Researcher: The target is a Spo0A C-terminal domain-containing protein from Eubacteriales, possibly just one domain of it: MSYECDYDTRIESIVANQLISIGVPPHLKGFIYLRDAIILMAHNHELFANATTRLYHVIAHHYAINASMVERSMRNAIRITFERSPSPVKAELFSTLLDPGRDRPTNAMFIATVAQQARYGL

The starting binder is a nanobody: QVQLVESGGGSVQAGGSLRLSCAASGYTRSLYLIGWFRQAPGKEREGVAALKPLYGLYYYADSVKGRFTVSLDNAKNTVYLQMNSLKPEDTALYYCAATLEYSLGPLNPSSYDYWGQGTQVTVSA

Predicted complex (target, then binder):
């Protein structure tokens, strides 16, 4: 009996591929937490929009860690990503979203941007 | 080590209902994926229903959509399969399965690392 991919499985694959294309290093803990946060927001936009602290707590509970570790891990992964050479996807998604003088998005901006793009790919 | 113990199987007439339980233990973080499979005599094991607790996402085989509901009681670490409007073709040995690892195939047996011993469901015409 073969298994068939459904809607929710496709969004998970899309999100992981987008993070890799943006240049988020997959070996970082922040990659895992960003993936989970983006999937959560893509499926539950109303619940998580403008509520990034709620994302930290849900993810922290799942992994049995504290929310500050989730937040810091995400922030570190974004920092490393944006300190690296430009990628076409990174430039396309973020070049016009950053305020003058900022070199990287916040966790909230990054998560919301990628979640919106993942929903378009559905 | 993750351990899964199913219960709640039995015999019921067509149109009836049963509720299967799967008590899960032996892990310190939440399960990534937990689900139900079934195997009738002479057939391959097939996915029935599954849940990714973190995302609150539920997956059902087409043959059971609208009739079966999977749910999780976090306080008891117990996963349920509510089976309504049962048909003779639902007769099978039902297995609980789980994994801690990221996986894309919630109804694919190869996505699961841990398996219970199974509980029999028999639906008579």
């Amino acid at each position: 009996m073969s298994y068939e991919c459904d809607y929710d499985t496709r969004i998970e694959s899309i999100v992981a591929n987008q993070l890799i294309s943006i240049g988020v290093p997959p070996h970082l803990k922040g990659f895992i937490y960003l993936r989970d946060a983006i999937i959560l927001m893509a499926h539950n936009h109303e619940l998580f929009a403008n509520a990034t602290t709620r994302l930290y707590h849900v993810i922290a509970h799942h992994y049995a860690i504290n929310a500050s570790m989730v937040e810091r891990s995400m922030r570190n992964a974004i920092r490393i990503t944006f300190e690296r050479s430009p990628s076409p996807v990174k430039a396309e998604l973020f070049s016009t979203l950053l305020d003058p003088g900022r070199d990287r998005p916040t966790n909230a901006m990054f998560i919301a941007t990628v979640a919106q793009q993942a929903r378009y790919g559905l | 080590q993750v351990q899964l113990v199913e219960s709640g199987g039995g015999s019921v007439q067509a149109g009836g209902s049963l509720r299967l339980s799967c008590a899960a233990s032996g892990y310190t973080r939440s399960l990534y994926l937990i689900g139900w499979f079934r195997q009738a005599p002479g057939k391959e094991r097939e996915g029935v229903a599954a849940l990714k607790p973190l995302y609150g996402l539920y997956y059902y085989a087409d043959s059971v959509k609208g009739r079966f509901t999977v749910s999780l009681d976090n306080a008891k670490n117990t996963v349920y399969l509510q089976m309504n409007s049962l048909k003779p073709e639902d007769t099978a040995l039902y297995y609980c399965a789980a994994t801690l690892e990221y996986s894309l195939g919630p109804l694919n047996p190869s996505s699961y690392d841990y398996w219970g011993q199974g509980t029999q469901v028999t639906v008579s015409a």

Where do they meet?

Modeller: On a mostly helical surface. The target's helices contribute Glu12, Ser13, Ala16, Arg35, Asp36, Ile39, Leu40, His43, Val58, His62 and Tyr63, and its loops add Asp8, Thr9, Asn44 and Ala64. The nanobody's CDR1 lies by His62 and Tyr63. In CDR2, its Lys52 forms a salt bridge with Glu12, while Leu54 and Tyr55 rest against Asp36 and Leu40. CDR3 reaches Arg35. Numbering is sequential along each chain, with no antibody scheme. All structures and binding outcomes here are computed, not measured.

Researcher: The first trial puts glutamine in place of the binder's Arg29, in CDR1. What happens?

Modeller: It is predicted to bind better and becomes the current lead. Both side chains lie against the target's Tyr63, so the contacts don't explain the gain. Glutamine keeps a fairly long, polar side chain without the positive charge, which may suit this spot.

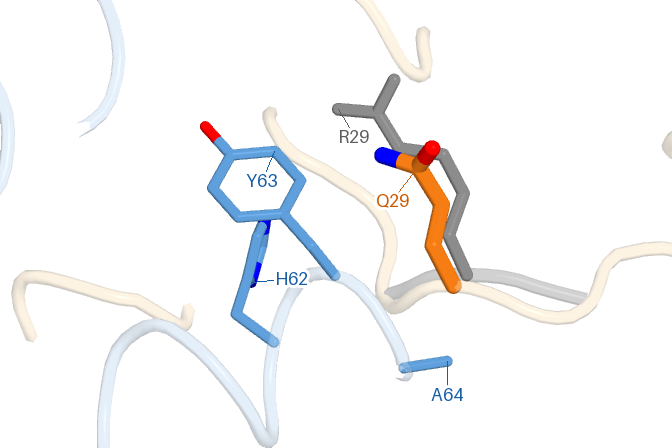
Glutamine in place of Arg29 near the target's His62, Tyr63 and Ala64, with the old side chain gray, the new one orange and target residues blue. In every panel, a dashed line is a polar contact in that particular model; the description keeps to bonds found in a majority of the models.

Researcher: What about isoleucine in place of Leu104, in CDR3?

Modeller: Predicted binding is about the same, so leucine stays. Leucine rests on the target's Glu12, and isoleucine on neighboring Ser13. Two hydrophobic side chains of equal size seem to trade one contact for a comparable one.

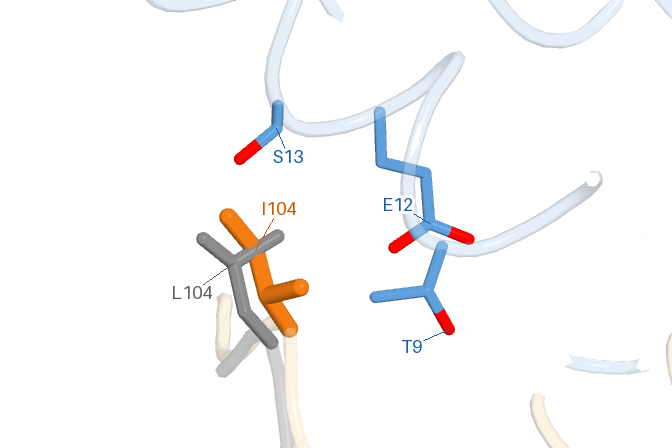
Isoleucine in place of Leu104, with the target's Thr9, Glu12 and Ser13.

Researcher: And valine in place of Leu57 with arginine in place of Tyr59, both in CDR2?

Modeller: The calculation disfavors the pair, and it is dropped. The binder shifts on the target. Valine keeps leucine's contact with the target's His43 and adds Asp8, while position 59 moves from Asp6 to Asp8. Arginine might seem a natural partner for these acidic residues, but it forms no salt bridge. This trial cannot divide the cost between the mutations.

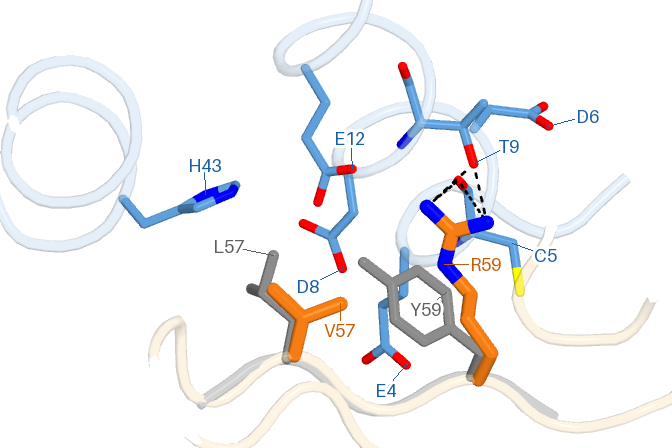
Valine in place of Leu57 and arginine in place of Tyr59, with target residues including Asp6, Asp8 and His43.

Researcher: Suppose the only mutation is leucine in place of Tyr59.

Modeller: That is expected to reduce affinity greatly, so tyrosine remains. Tyrosine lies against the target's Asp6, whereas leucine only grazes Thr9, and the binder moves. A shorter, wholly nonpolar side chain is probably a poor match for this polar, acidic stretch.

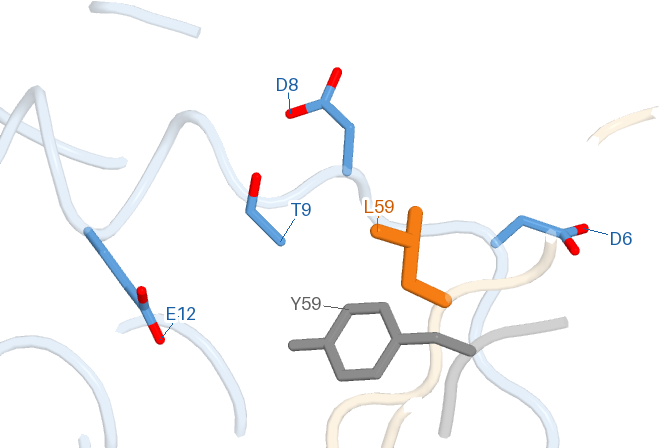
Leucine in place of Tyr59, with the target's Asp6, Asp8, Thr9 and Glu12.

Researcher: How does glycine in place of Ser30, in CDR1, fare with phenylalanine in place of Tyr102, in CDR3?

Modeller: The design is predicted to bind far better, and both mutations enter the current lead. Glycine keeps serine's backbone-to-backbone hydrogen bond with the target's His62 and adds another from its backbone to that residue. Tyr102 rested only on the target's Arg35, but phenylalanine also reaches Glu12 and Ala16. The binder settles differently, with its Leu104 gaining contact with Ser13.

Glycine's flexibility may help the loop approach His62, and a ring without a hydroxyl may fit better among Ala16 and the carbon chains of Glu12 and Arg35. Neither mutation can take the credit alone.

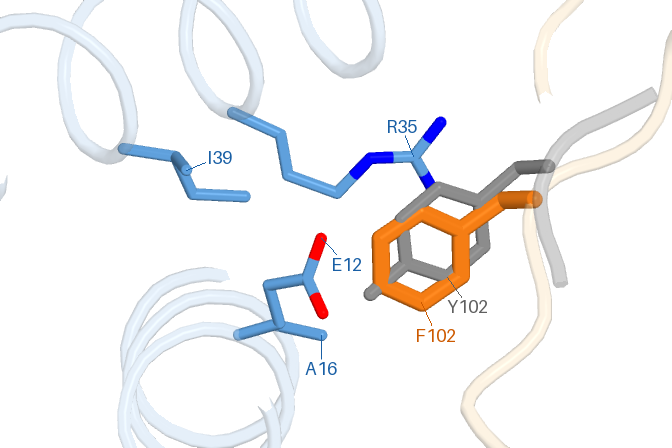
Phenylalanine in place of Tyr102, with the target's Glu12, Ala16, Arg35 and Ile39.

Researcher: Next, in CDR2, comes phenylalanine in place of Tyr55 with lysine in place of Leu57.

Modeller: This is strongly disfavored by the calculation, and neither is kept. Phenylalanine retains tyrosine's packing on the target's Glu12, Asp36, Ile39 and Leu40 and adds His43, but it has no hydroxyl to hydrogen bond with Asp36. Lysine touches Asp8 and His43, as leucine does, without a salt bridge.

The binder also shifts: Gln29 slides from Tyr63 to Ala64, Gly30 loses its added hydrogen bond and Phe102 leaves Ala16, though Tyr59 gains a hydrogen bond to Asp8. The missing bond to Asp36 is a plausible cause, but lysine may contribute.

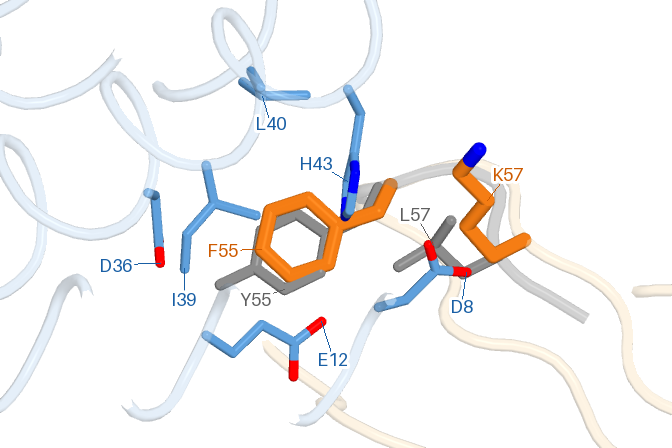
Phenylalanine in place of Tyr55 and lysine in place of Leu57, with the target's Asp8, Glu12, Asp36, Ile39, Leu40 and His43.

Researcher: What does isoleucine in place of Thr99, in CDR3, do?

Modeller: It is expected to reduce affinity, so threonine stays. Neither residue touches the target consistently, which leaves the loss unexplained by contacts. Threonine might help hold the loop's shape.

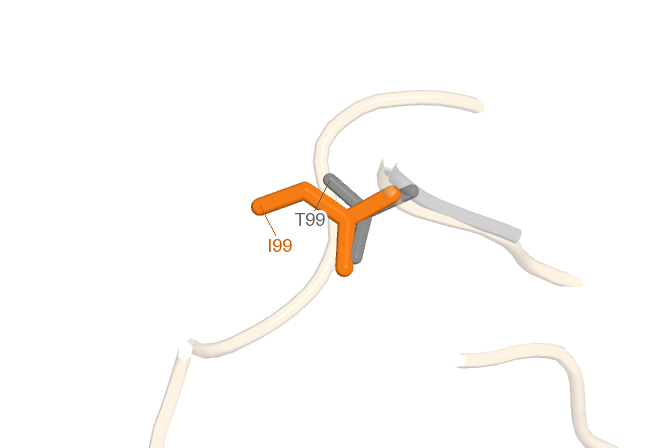
Isoleucine in place of Thr99, with no target residue close enough to be drawn.

Researcher: Take alanine in place of Leu31, in CDR1, with arginine in place of Leu57.

Modeller: That variant is predicted to bind worse and is set aside. Position 31 only brushes the target's His62 either way. Arginine keeps the His43 contact and turns leucine's packing on Asp8 into a salt bridge. As the binder shifts, its Tyr59 hydrogen bonds to Asp8 and its Pro106 meets Cys5. However, Phe102 loses Ala16, and Leu104 loses Glu12 and Ser13. The new polar contacts may not repay that lost CDR3 packing, though either mutation could be responsible.

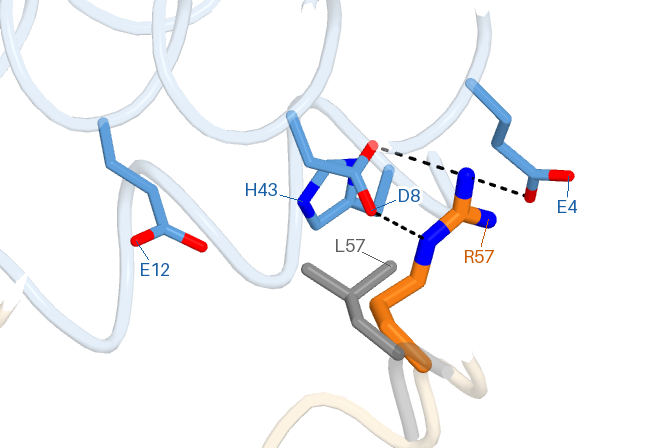
Arginine in place of Leu57, with the target's Glu4, Asp8, Glu12 and His43.

Researcher: And leucine in place of Ile34, in CDR1?

Modeller: The calculation shows no real preference, and isoleucine is retained. Neither makes a lasting contact with the target, and the nanobody appears to accommodate either isomer.

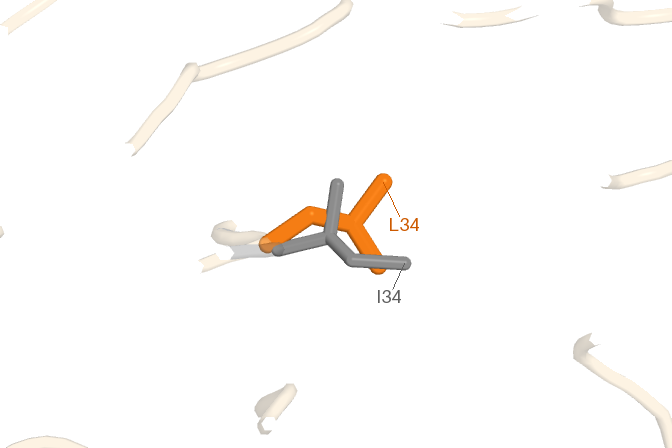
Leucine in place of Ile34, with no target residue near enough to show.

Researcher: What about isoleucine in place of Leu107, in CDR3?

Modeller: Expected affinity is essentially unchanged, so the current lead stands. Leucine has no stable target contact, while isoleucine reaches the target's Tyr3. Meanwhile the binder's Phe102 loses Ala16, so the gain and loss may cancel.

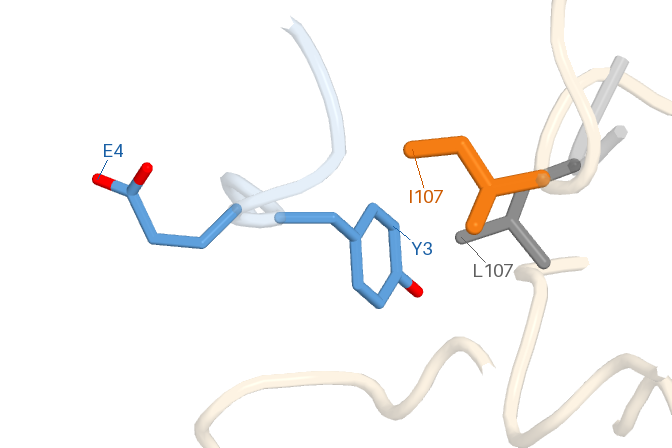
Isoleucine in place of Leu107, with the target's Tyr3 and Glu4.

Researcher: Now tyrosine in place of Phe102 with methionine in place of Leu104.

Modeller: The pair is disfavored by the calculation and is not carried forward. Position 102 loses the target's Glu12 and Ala16, keeping only Arg35. Leucine spans Thr9, Glu12 and Ser13, but methionine touches just Ser13. The binder's Tyr59 picks up Asp8, apparently too little to compensate. Tyrosine at 102 behaves as it does in the starting design, which suggests phenylalanine fits better, although methionine prevents a clean comparison.

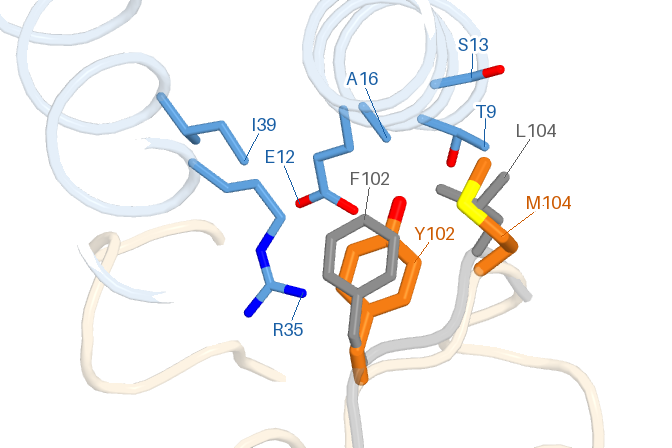
Tyrosine in place of Phe102 and methionine in place of Leu104, with the target's Thr9, Glu12, Ser13, Ala16, Arg35 and Ile39.

Researcher: How does serine in place of Gln29 compare?

Modeller: It is predicted to bind worse, so glutamine stays. Serine still touches the target's Tyr63, but the binder's adjacent Gly30 loses its added hydrogen bond to His62. The longer glutamine may position this part of CDR1 better.

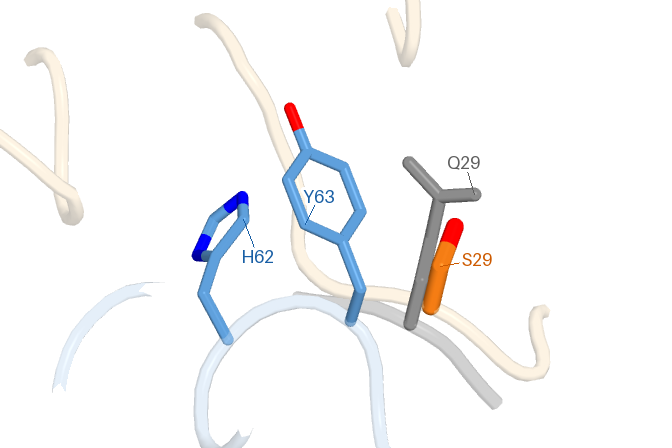
Serine in place of Gln29, with the target's His62 and Tyr63.

Researcher: And arginine in place of Tyr55 with alanine in place of Leu57?

Modeller: A large reduction in affinity is expected, and both are discarded. The variant has no reliably predicted placement on the target, so its contacts cannot be described. It gives up the ring that covers the target's Ile39 and Leu40, the hydroxyl that bonds to Asp36, and most of the side chain that meets Asp8 and His43. Together, that probably removes too much of CDR2's fit.

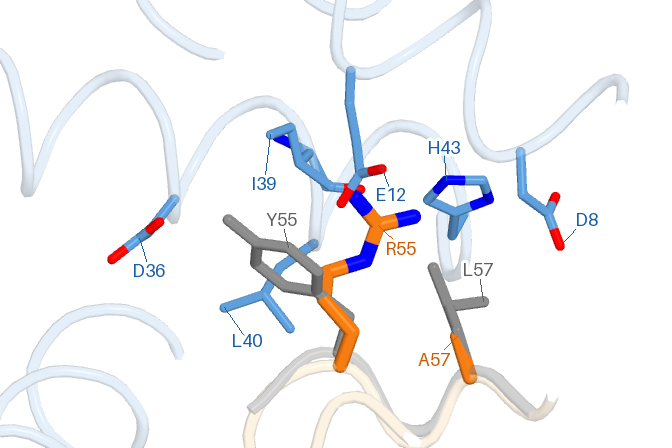
Arginine in place of Tyr55 and alanine in place of Leu57, laid onto the current lead's pose, with target residues including Asp36, Ile39, Leu40 and His43.

Researcher: What happens with phenylalanine in place of Gln29?

Modeller: The calculation strongly disfavors it, and glutamine remains. One could imagine the ring stacking on the target's Tyr63, where glutamine rests, but no dependable arrangement of the complex emerges. A bulky, rigid, nonpolar group may not suit this position, though there are no contacts to confirm that.

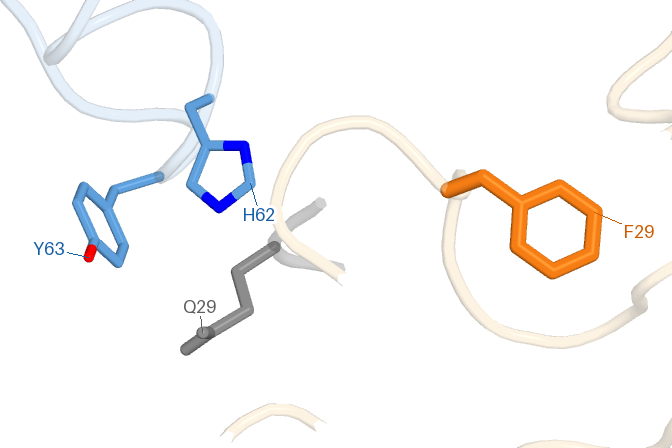
Phenylalanine in place of Gln29, laid onto the current lead's pose, with the target's His62 and Tyr63.

Researcher: What about arginine in place of Tyr59 on its own?

Modeller: It is expected to reduce affinity, so it is not adopted. In the current lead, tyrosine lightly touches the target's Asp6, Asp8, Thr9 and Glu12, while arginine holds no persistent contact. Opposite charge alone seems insufficient here. With the leucine result, this suggests a preference for tyrosine's combination of ring and hydroxyl.

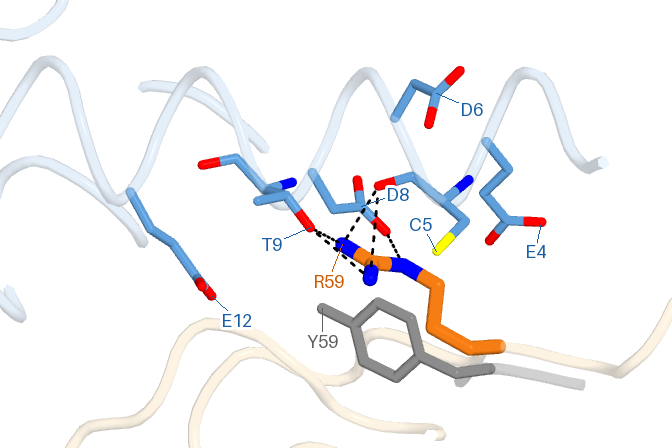
Arginine in place of Tyr59, with target residues including Asp6, Asp8, Thr9 and Glu12.

Researcher: And histidine in place of Tyr32, in CDR1?

Modeller: This mutation is expected to enhance affinity and joins the current lead. Tyrosine hydrogen bonds to the target's Glu12, whereas histidine has no regular target contact. The binder's Tyr59 now bonds to Glu12 instead and packs against Thr9, and Phe102 gains Ile39. In exchange, Tyr55 and Phe102 lose their packing on Glu12, and Leu57 leaves Asp8. The smaller ring may help indirectly, by letting other side chains rearrange around Glu12.

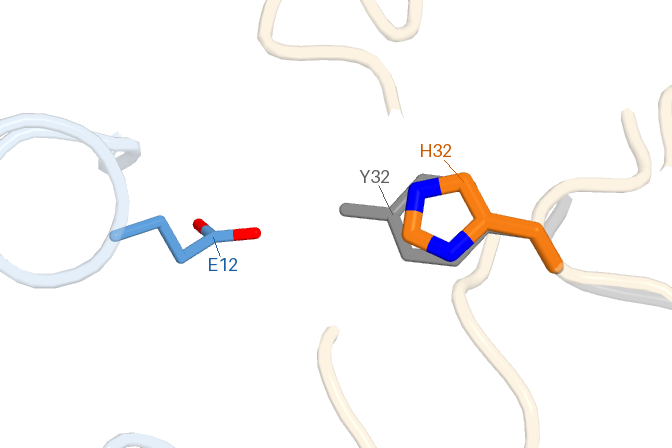
Histidine in place of Tyr32, with the target's Glu12.

Researcher: Which design is best overall?

Modeller: The one carrying Gln29, Gly30, His32 and Phe102. It is predicted to bind far better than the starting nanobody, with a confidently modelled interface. Its sequence is: QVQLVESGGGSVQAGGSLRLSCAASGYTQGLHLIGWFRQAPGKEREGVAALKPLYGLYYYADSVKGRFTVSLDNAKNTVYLQMNSLKPEDTALYYCAATLEFSLGPLNPSSYDYWGQGTQVTVSA

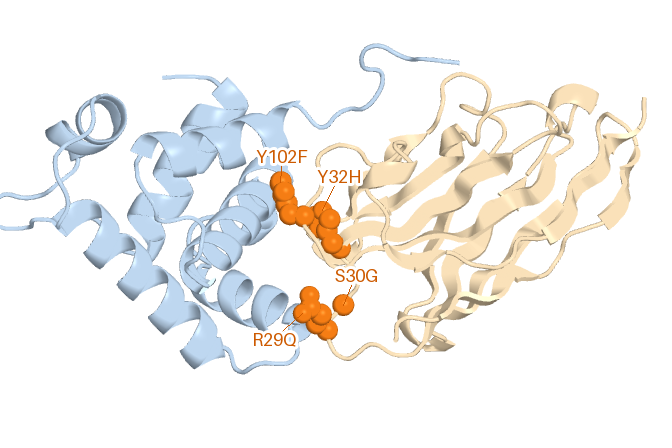
The whole final complex, with the target pale blue, the binder pale orange and side chains that differ from the start as orange spheres.

Researcher: What does this target want from a binder?

Modeller: In CDR2, the predictions favor Tyr55, with its ring on the target's Ile39 and Leu40 and its hydroxyl bonded to Asp36, and Tyr59, lying on Asp8 and Thr9 and bonded to Glu12. They favor keeping Leu57 against His43, though it is only ever changed alongside another residue. Lys52, paired with Glu12, and Leu54, on Asp36 and His62, also carry the interface but are never varied.

In CDR1, they favor neutral, polar Gln29 against Tyr63 and histidine over tyrosine at 32. Gly30, bonding through its backbone to His62, is favored jointly with CDR3's nonpolar Phe102, which rests on Ala16, Arg35 and Ile39. Position 104 suits a branched hydrophobic side chain near Ser13.

The predictions argue against serine or phenylalanine at 29, leucine at 59 and isoleucine at 99. They also discourage replacing the CDR2 tyrosines or Leu57 with positive residues just because the target is acidic nearby: every variant that does so is predicted to bind worse, even when a salt bridge forms.